Student: The target is a fungal BolA-like protein: MRLLSRRAVLLRAAPRPSLPRPSSALQPPEHLNSAEADIFATLSSGLTPTALEVQDISGGCGSMYALSVTSEKFRGLSTVKRHRLVNEVLKGRVEKWHGLQVRCYLPEGK

The starting design is an 84-residue minibinder: QEEEEEEDESLSDKEFLKSIIRLFLKHVFDEEELDKIASRAAKILLENAENGDAELTIFNDEEGKRLSLFLGKEGLTIRVEDVQ

A model of the two together, with the target as the first chain:
């Protein structure tokens, strides 16, 4: 029986200043129209992203959106499952849309 | 009511793609066979995505409409278009 050889080297937490928790406090850009702002708020609440972009790509008609979401909730998920999470948060809104572009990222870029 | 049934992961991916494609197909077709079309499109996208990016376009020439689908490593794009 092998009991040694854990890579889990003991990690001492260095005392460091606590950072404010900004993840749930993403501020919507000033340029968002009311529909974009609603989508932004919905995704911010549902996915707790560290970065989020929402853009109406239908020229303001509210029928096509491009979304870029960076969230730790995507870790370990395939592209399709990441899109599923986004769609579950947006449920009810997507049915009326004629276009959707979703890009999903991890906070470290992967 | 497909969203509440837990399935294995490969079936779940196909079922999700089918359901979201069907949502947009309703803007292109008024046919009762939307499930069949969406299921085939989901299968094609998943199979082709194994080799990289996958792209598929579904036409309704009678109505002058199409659905464009793109599945890449960073995400999915779906767009309904009117054909001039």
């Amino acid at each position: 029986m092998r009991l040694l050889s854990r890579r889990a080297v003991l990690l001492r937490a260095a005392p460091r200043p606590s950072l404010p928790r900004p993840s749930s406090a993403l501020q919507p850009p000033e340029h968002l129209n009311s529909a974009e702002a609603d989508i932004f708020a919905t995704l911010s609440s549902g996915l707790t992203p560290t970065a989020l972009e929402v853009q109406d790509i239908s020229g303001g008609c509210g029928s096509m959106y491009a979304l870029s979401v960076t969230s730790e909730k995507f870790r370990g998920l395939s592209t399709v499952k990441r899109h599923r999470l986004v769609n579950e948060v947006l449920k009810g809104r997507v049915e009326k849309w004629h276009g959707l572009q979703v890009r999903c990222y991890l906070p470290e870029g992967k | 009511q497909e969203e509440e049934e837990e399935e294995d992961e490969s079936l779940s991916d196909k079922e999700f793609l089918k359901s979201i494609i069907r949502l947009f197909l309703k803007h292109v077709f008024d046919e009762e066979e939307l499930d069949k079309i969406a299921s085939r499109a989901a299968k094609i996208l998943l199979e082709n995505a194994e080799n990289g990016d996958a792209e598929l376009t579904i036409f309704n020439d009678e109505e002058g409409k199409r659905l464009s689908l793109f599945l890449g490593k960073e995400g999915l794009t779906i767009r309904v278009e009117d054909v001039q």

What does the site look like?

Tutor: All structures and binding effects here are computed predictions, not experimental findings. The binder's third strand and the loop before it pair, backbone to backbone, with the target's H98, L100, V102 and C104. The binder's first helix lies across the target's V80, H83, R84 and N87 and reaches the stretch from V94 to G99.

Student: Each step mutates the template, our best binder so far. We begin with L17I, L76F and I78V. Helix residue L17 touches target V80, while strand residues L76 and I78 pair with target V102 and L100, and L76 rests on target H83. Does this variant hold on more tightly?

Tutor: Seemingly not; its predicted grip loosens. The new residues keep those contacts, but binder H27 loses target E95, W97 and H98. Reshaped side chains may disturb how the helix sits.

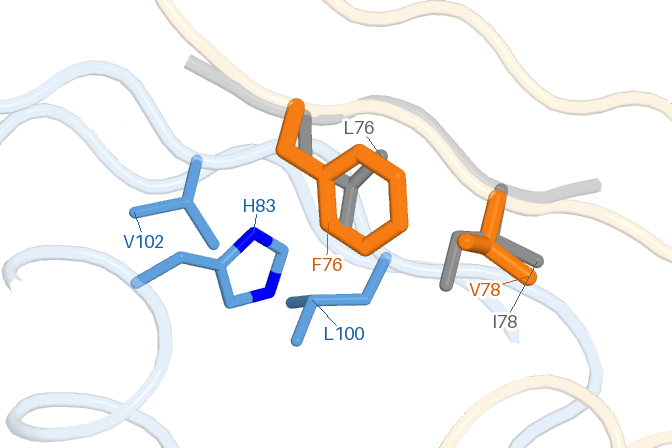
L76F and I78V by target H83, L100 and V102, with old side chains gray, new ones orange and target residues blue. These views use one predicted model apiece and draw its polar contacts as dashes; a bond that most other predictions lack is treated as absent in the text.

Student: Binder L76 leans on target H83, and binder V80, further along the strand, pairs with target H98. Does L76R with V80I favour binding or disfavour it?

Tutor: It strongly disfavours predicted binding, and no reliable pose emerges. Burying arginine's charge is a plausible cause, though V80I may contribute.

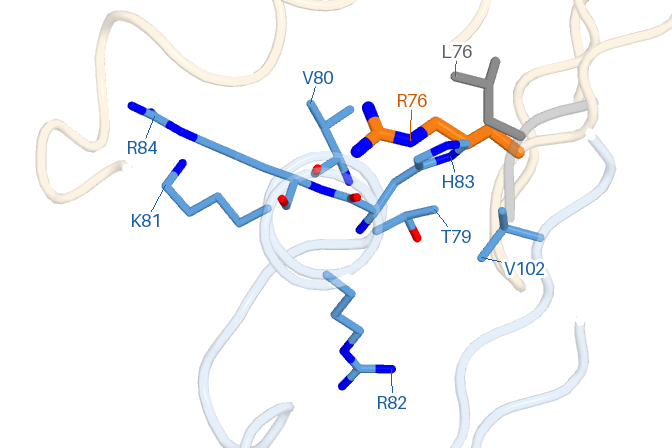
L76R laid onto the earlier pose, near target V80, H83 and V102.

Student: Binder F24, in the first helix, nestles against target V94, W97, H98 and G99, and L76 against target H83. Evaluate the effect of F24Y with L76F on affinity.

Tutor: Predicted affinity decreases. F76 keeps its contacts, but the pose shifts and Y24 loses target V94 and W97. The added hydroxyl may suit that greasy patch poorly.

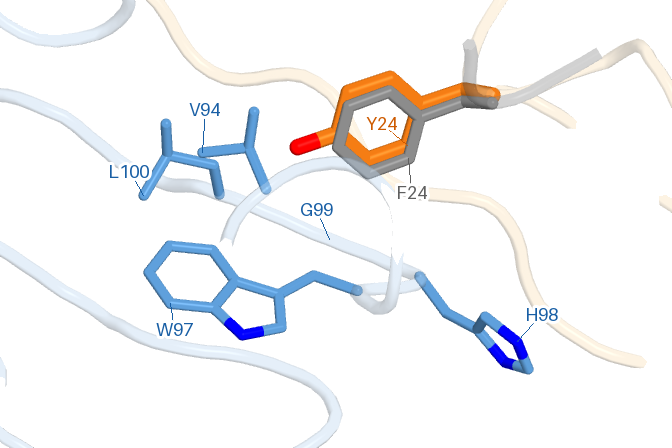
F24Y by target V94, W97, H98 and G99.

Student: Helix residue D13 touches target V80 and forms a salt bridge with target K81; loop residue K73 hydrogen-bonds to target T79. Can you tell me whether D13E with K73N improves or worsens binding?

Tutor: Neither; the prediction looks neutral. In a shifted pose, E13 meets target S78, V80 and K81, while binder E9 takes over the salt bridge. N73 keeps its bond, probably because that bond uses the backbone.

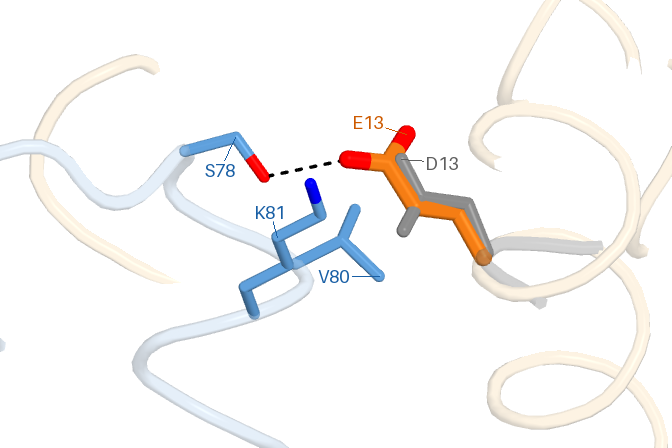
D13E by target S78, V80 and K81.

Student: Helix residue H27 hydrogen-bonds to the target's E95 and W97 backbone and touches its H98. Loop residue G72 grazes target T79, and L76 meets target H83. What is the net effect of H27Q, G72N and L76I?

Tutor: No net effect is predicted. The pose shifts: Q27 bonds to target W97 and H98, the N72 backbone bonds to target T79, and I76 adds target V80. Gains and losses may cancel.

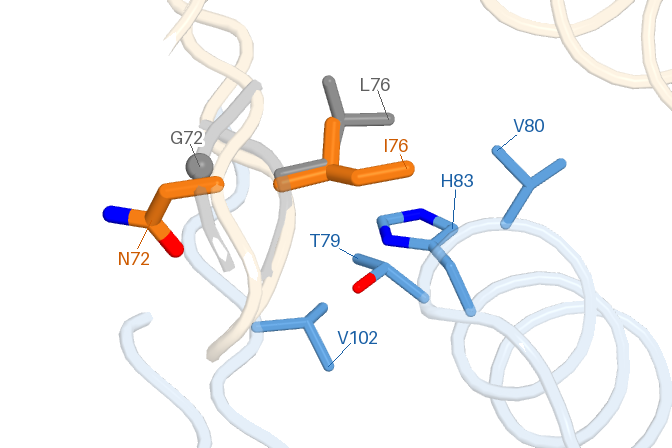
L76I and G72N by target T79, V80, H83 and V102.

Student: Helix residue L23 touches target E95, second-strand L71 touches target V80, and K73 bonds to target T79. What do L23M, L71Y and K73I do to affinity?

Tutor: They lower it in the model. M23 adds target V94 and Y71 adds target T79, but I73 disengages and binder E74 leaves target C104 and Y105. Loosening the loop seems to outweigh the extra packing.

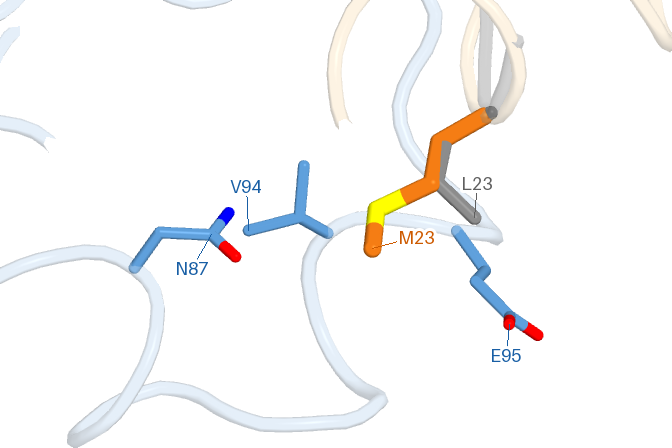
L23M by target N87, V94 and E95.

Student: Binder E3, near the chain's start, has no lasting contact; F24 sits by target V94 and W97, and strand residue T77 on target Q101. Does the E3D, F24M, T77S variant hold on more tightly?

Tutor: Seemingly not; its modelled grip loosens. D3 stays free and S77 keeps its partner, but M24 loses target V94 and W97, as tyrosine does. Flexible methionine may be a poor substitute for the flat ring.

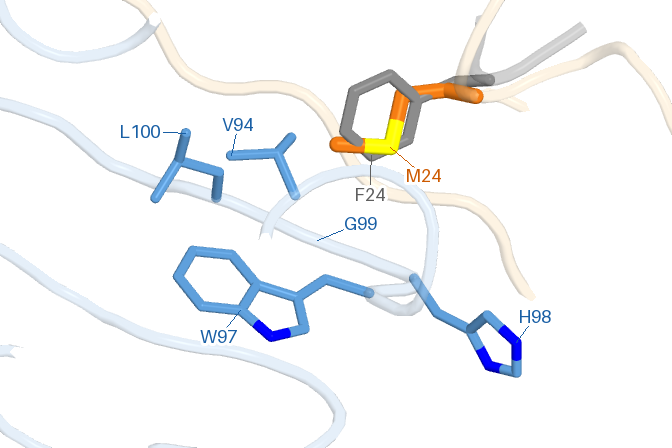
F24M by target V94, W97, H98 and G99.

Student: Binder G72 brushes target T79, and binder V80 pairs with target H98. Does G72P with V80T favour binding or disfavour it?

Tutor: The prediction disfavours it. The binder docks differently, with neither new residue in steady contact. Proline may forbid a loop shape that glycine allows, although threonine's part cannot be separated.

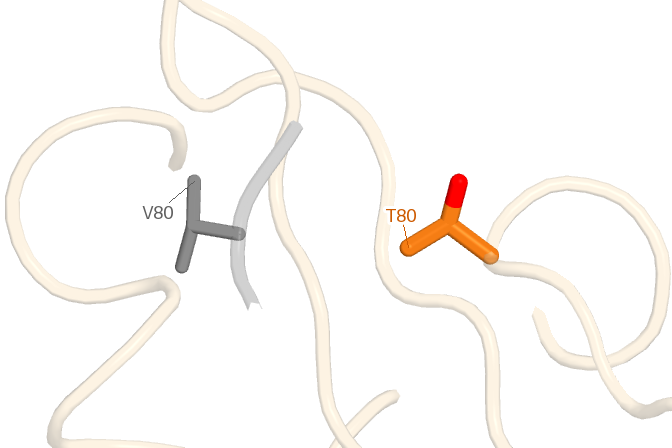
V80T, with the old binder laid onto the new pose and no target residue close enough to draw.

Student: In the strand, G75 skims target T79, V102 and R103, while L76 and T77 touch target H83 and Q101. Evaluate the effect of G75M, L76F and T77S.

Tutor: Computed affinity decreases sharply. The three residues move to the target's L10, L11 and A13, a different site altogether. Added bulk may prevent the original strand pairing.

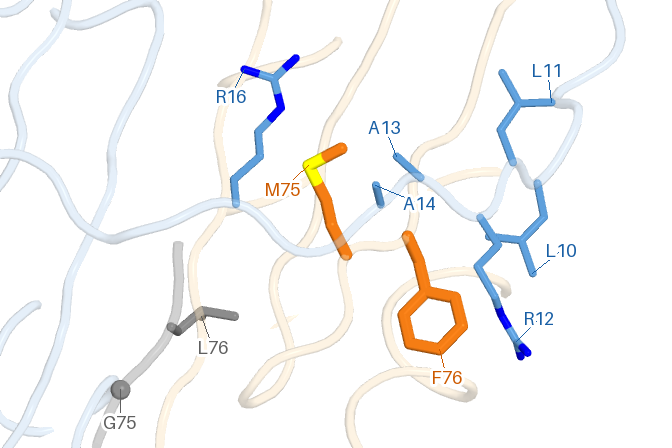
L76F and G75M by target L10, L11 and A13.

Student: Binder F24 lies against target V94, W97, H98 and G99, and K73 bonds to target T79. Does F24H with K73L improve or worsen binding?

Tutor: It worsens predicted binding. L73 keeps the backbone bond, but H24 only grazes target V94 and W97, and binder H27 lets go. Histidine is probably too small and polar to replace phenylalanine.

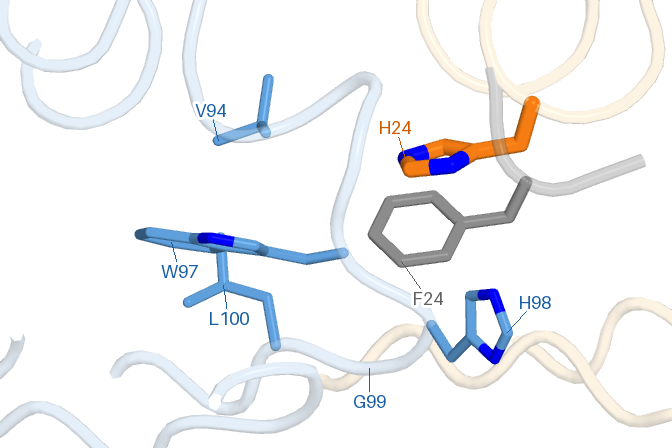
F24H by target V94, W97, H98 and G99.

Student: Binder L23 touches target E95, while loop residue E74 pairs with target C104 and rests on its Y105. What is the net effect of L23Y with E74F?

Tutor: A net loss in modelled binding. Both keep their partners and F74 adds target K110, yet the pose shifts and binder H27 detaches. Perhaps the larger Y23 displaces that end of the helix.

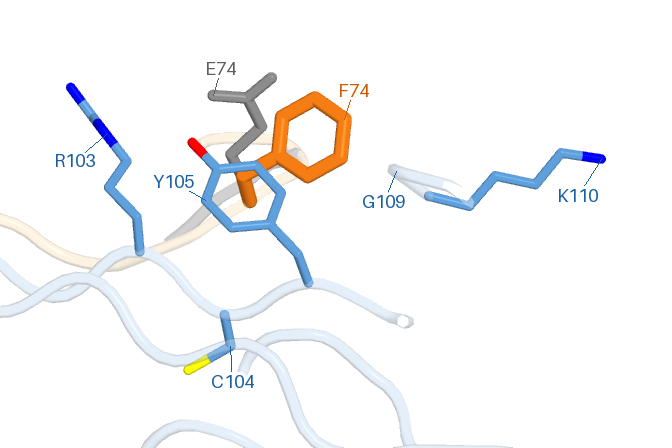
E74F by target C104, Y105 and K110.

Student: Binder L17 touches target V80, and I78 pairs with target L100. What does L17P with I78L do to affinity?

Tutor: It lowers expected affinity. Those contacts survive, but binder D13 and L71 leave target V80, and E74 loses its bond to target C104. Proline lacks the backbone hydrogen a helix needs, so distortion is likely.

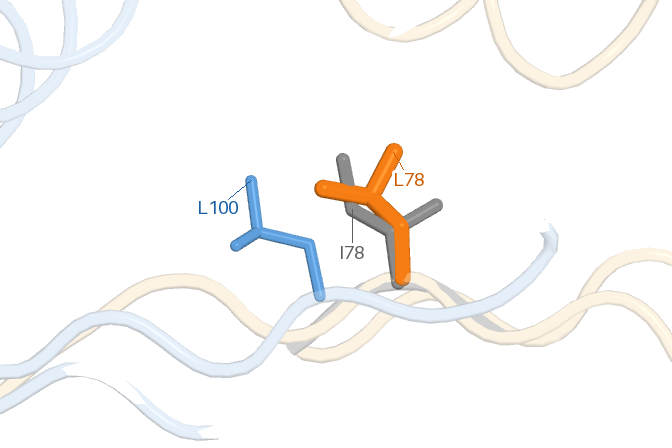
I78L by target L100.

Student: Loop residue E9 touches target K81, helix residue F16 spans target V80, H83, R84 and N87, and G75 skims the target's strand. Does the E9Y, F16Q, G75W variant hold on more tightly?

Tutor: Seemingly not; its predicted grip loosens greatly, leaving no trustworthy pose. Removing a well-packed ring or crowding the strand with tryptophan could each be responsible.

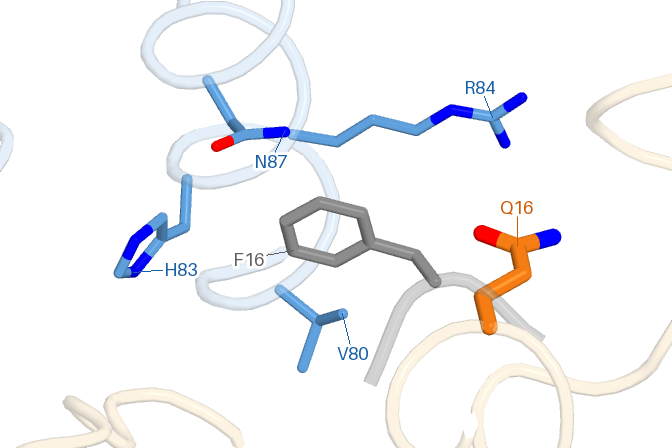
F16Q laid onto the earlier pose, by target V80, H83, R84 and N87.

Student: Binder D13 bridges to target K81, H27 bonds to target E95 and W97, and strand residue R79 touches target M64. Do D13I, H27I and R79F favour binding or disfavour it?

Tutor: They disfavour it in the model. I13 touches target V80 and K81 without a salt bridge, I27 keeps only target H98, and F79 leaves target M64. The lost polar interactions apparently go uncompensated.

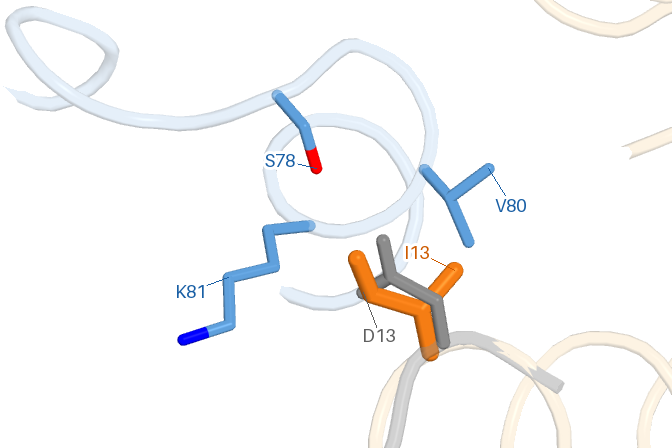
D13I by target S78, V80 and K81.

Student: Binder L71 rests on target V80, and G72 brushes target T79. Evaluate the effect of L71S with G72P.

Tutor: Predicted affinity decreases. The binder adopts another pose, where neither residue holds a contact. Both G72P variants dock differently, which casts suspicion on proline without isolating it.

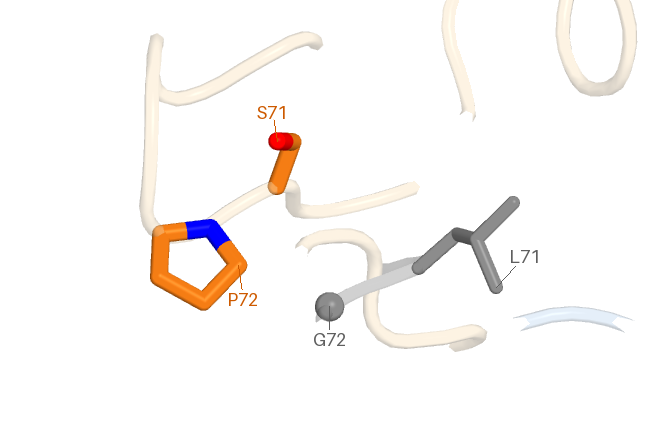
L71S and G72P, with no target residue close enough to draw.

Student: Binder H27 engages target E95, W97 and H98, its neighbour V28 has no steady partner, and I78 pairs with target L100. Do H27F, V28I and I78L improve or worsen binding?

Tutor: They improve predicted binding, and this becomes the template. F27 rests on target H98 without histidine's hydrogen bonds, I28 stays off the target, and L78 keeps its pairing. Binder L71 and G72 gain contacts with target T79. Aromatic packing may repay the lost bonds in a way isoleucine cannot, but no single mutation can take the credit.

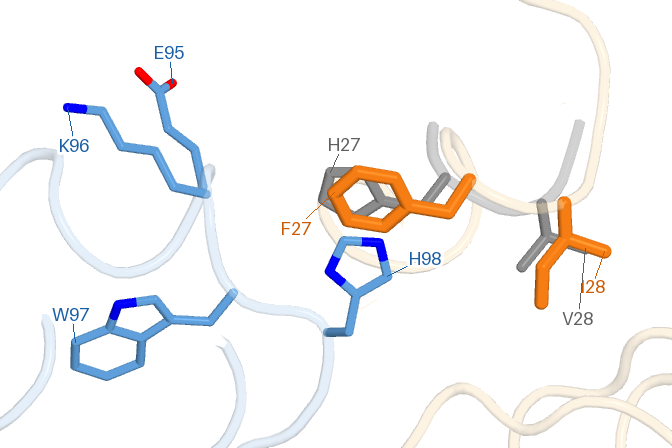
H27F and V28I by target E95, W97 and H98.

Student: Binder E74 meets target C104 and Y105, while G75 only skims target T79, V102 and R103. What is the net effect of E74D with G75T on this template?

Tutor: A net gain in predicted binding, so both are carried forward. D74 keeps its partners and T75 settles against target R103, although binder I20 and L71 lose their contacts. Threonine suits strands and may fit where methionine and tryptophan are too large; the shorter aspartate could also help.

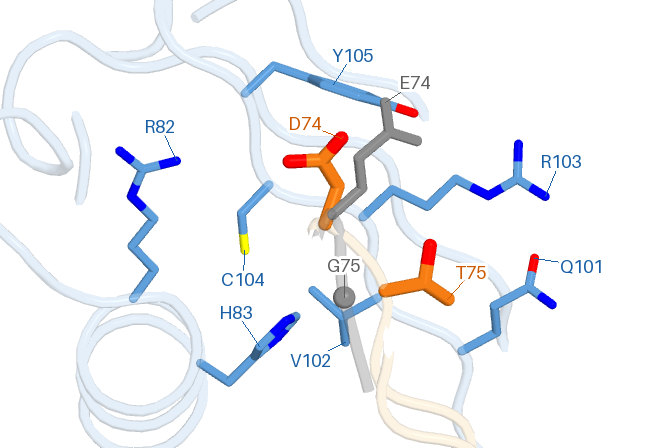
E74D and G75T by target R103, C104 and Y105.

Student: Helix residue S12 hydrogen-bonds to target R84, while binder L11 and second-helix K36 have no lasting contacts. What do L11R, S12R and K36R do to affinity?

Tutor: Nothing meaningful; computed affinity holds steady, and the template stays. Binder R11 and R36 remain free, while its R12 lies against the like-charged target R84. Binder E9 and D13 now form salt bridges with that arginine, D13 giving up its bridge to target K81, which may offset the repulsion.

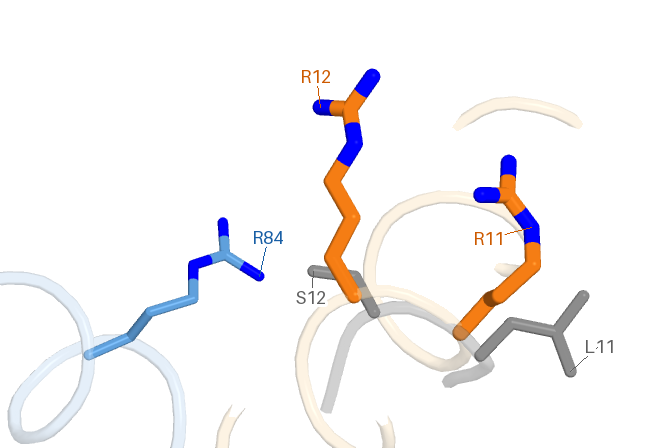
S12R and L11R by target R84.

Student: Which design is best overall?

Tutor: The one carrying H27F, V28I, E74D, G75T and I78L, which has a confidently modelled interface and is predicted to bind far better than the start: QEEEEEEDESLSDKEFLKSIIRLFLKFIFDEEELDKIASRAAKILLENAENGDAELTIFNDEEGKRLSLFLGKDTLTLRVEDVQ

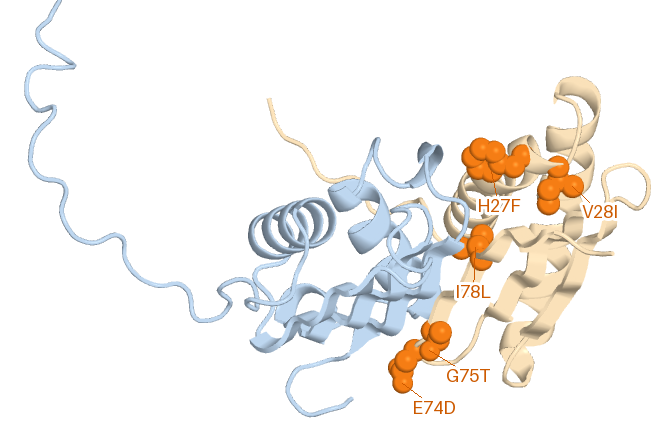
The final complex, with the target pale blue, the binder pale orange and side chains that differ from the start as orange spheres.

Student: What does this target want from a binder?

Tutor: The predictions favour a paired strand beside a helix with an aromatic face. Binder positions 74, 76, 78 and 80 supply backbone bonds to target C104, V102, L100 and H98. Modest side chains suit this stretch: aspartate at 74, threonine at 75, leucine or perhaps isoleucine at 76, leucine at 78 and valine at 80.

On the helix, they favour phenylalanine at 16 against the target's helix, at 24 against target V94, H98 and G99, and at 27 against target H98. Binder L17 and L23 add packing, while S12 and D13 offer polar partners to target R84 and K81.

They disfavour variants with proline at binder position 17 or 72, large residues at 75, phenylalanine or arginine at 76, or replacements for F16 and F24. Since the mutations all come in groups, each of these preferences remains an inference.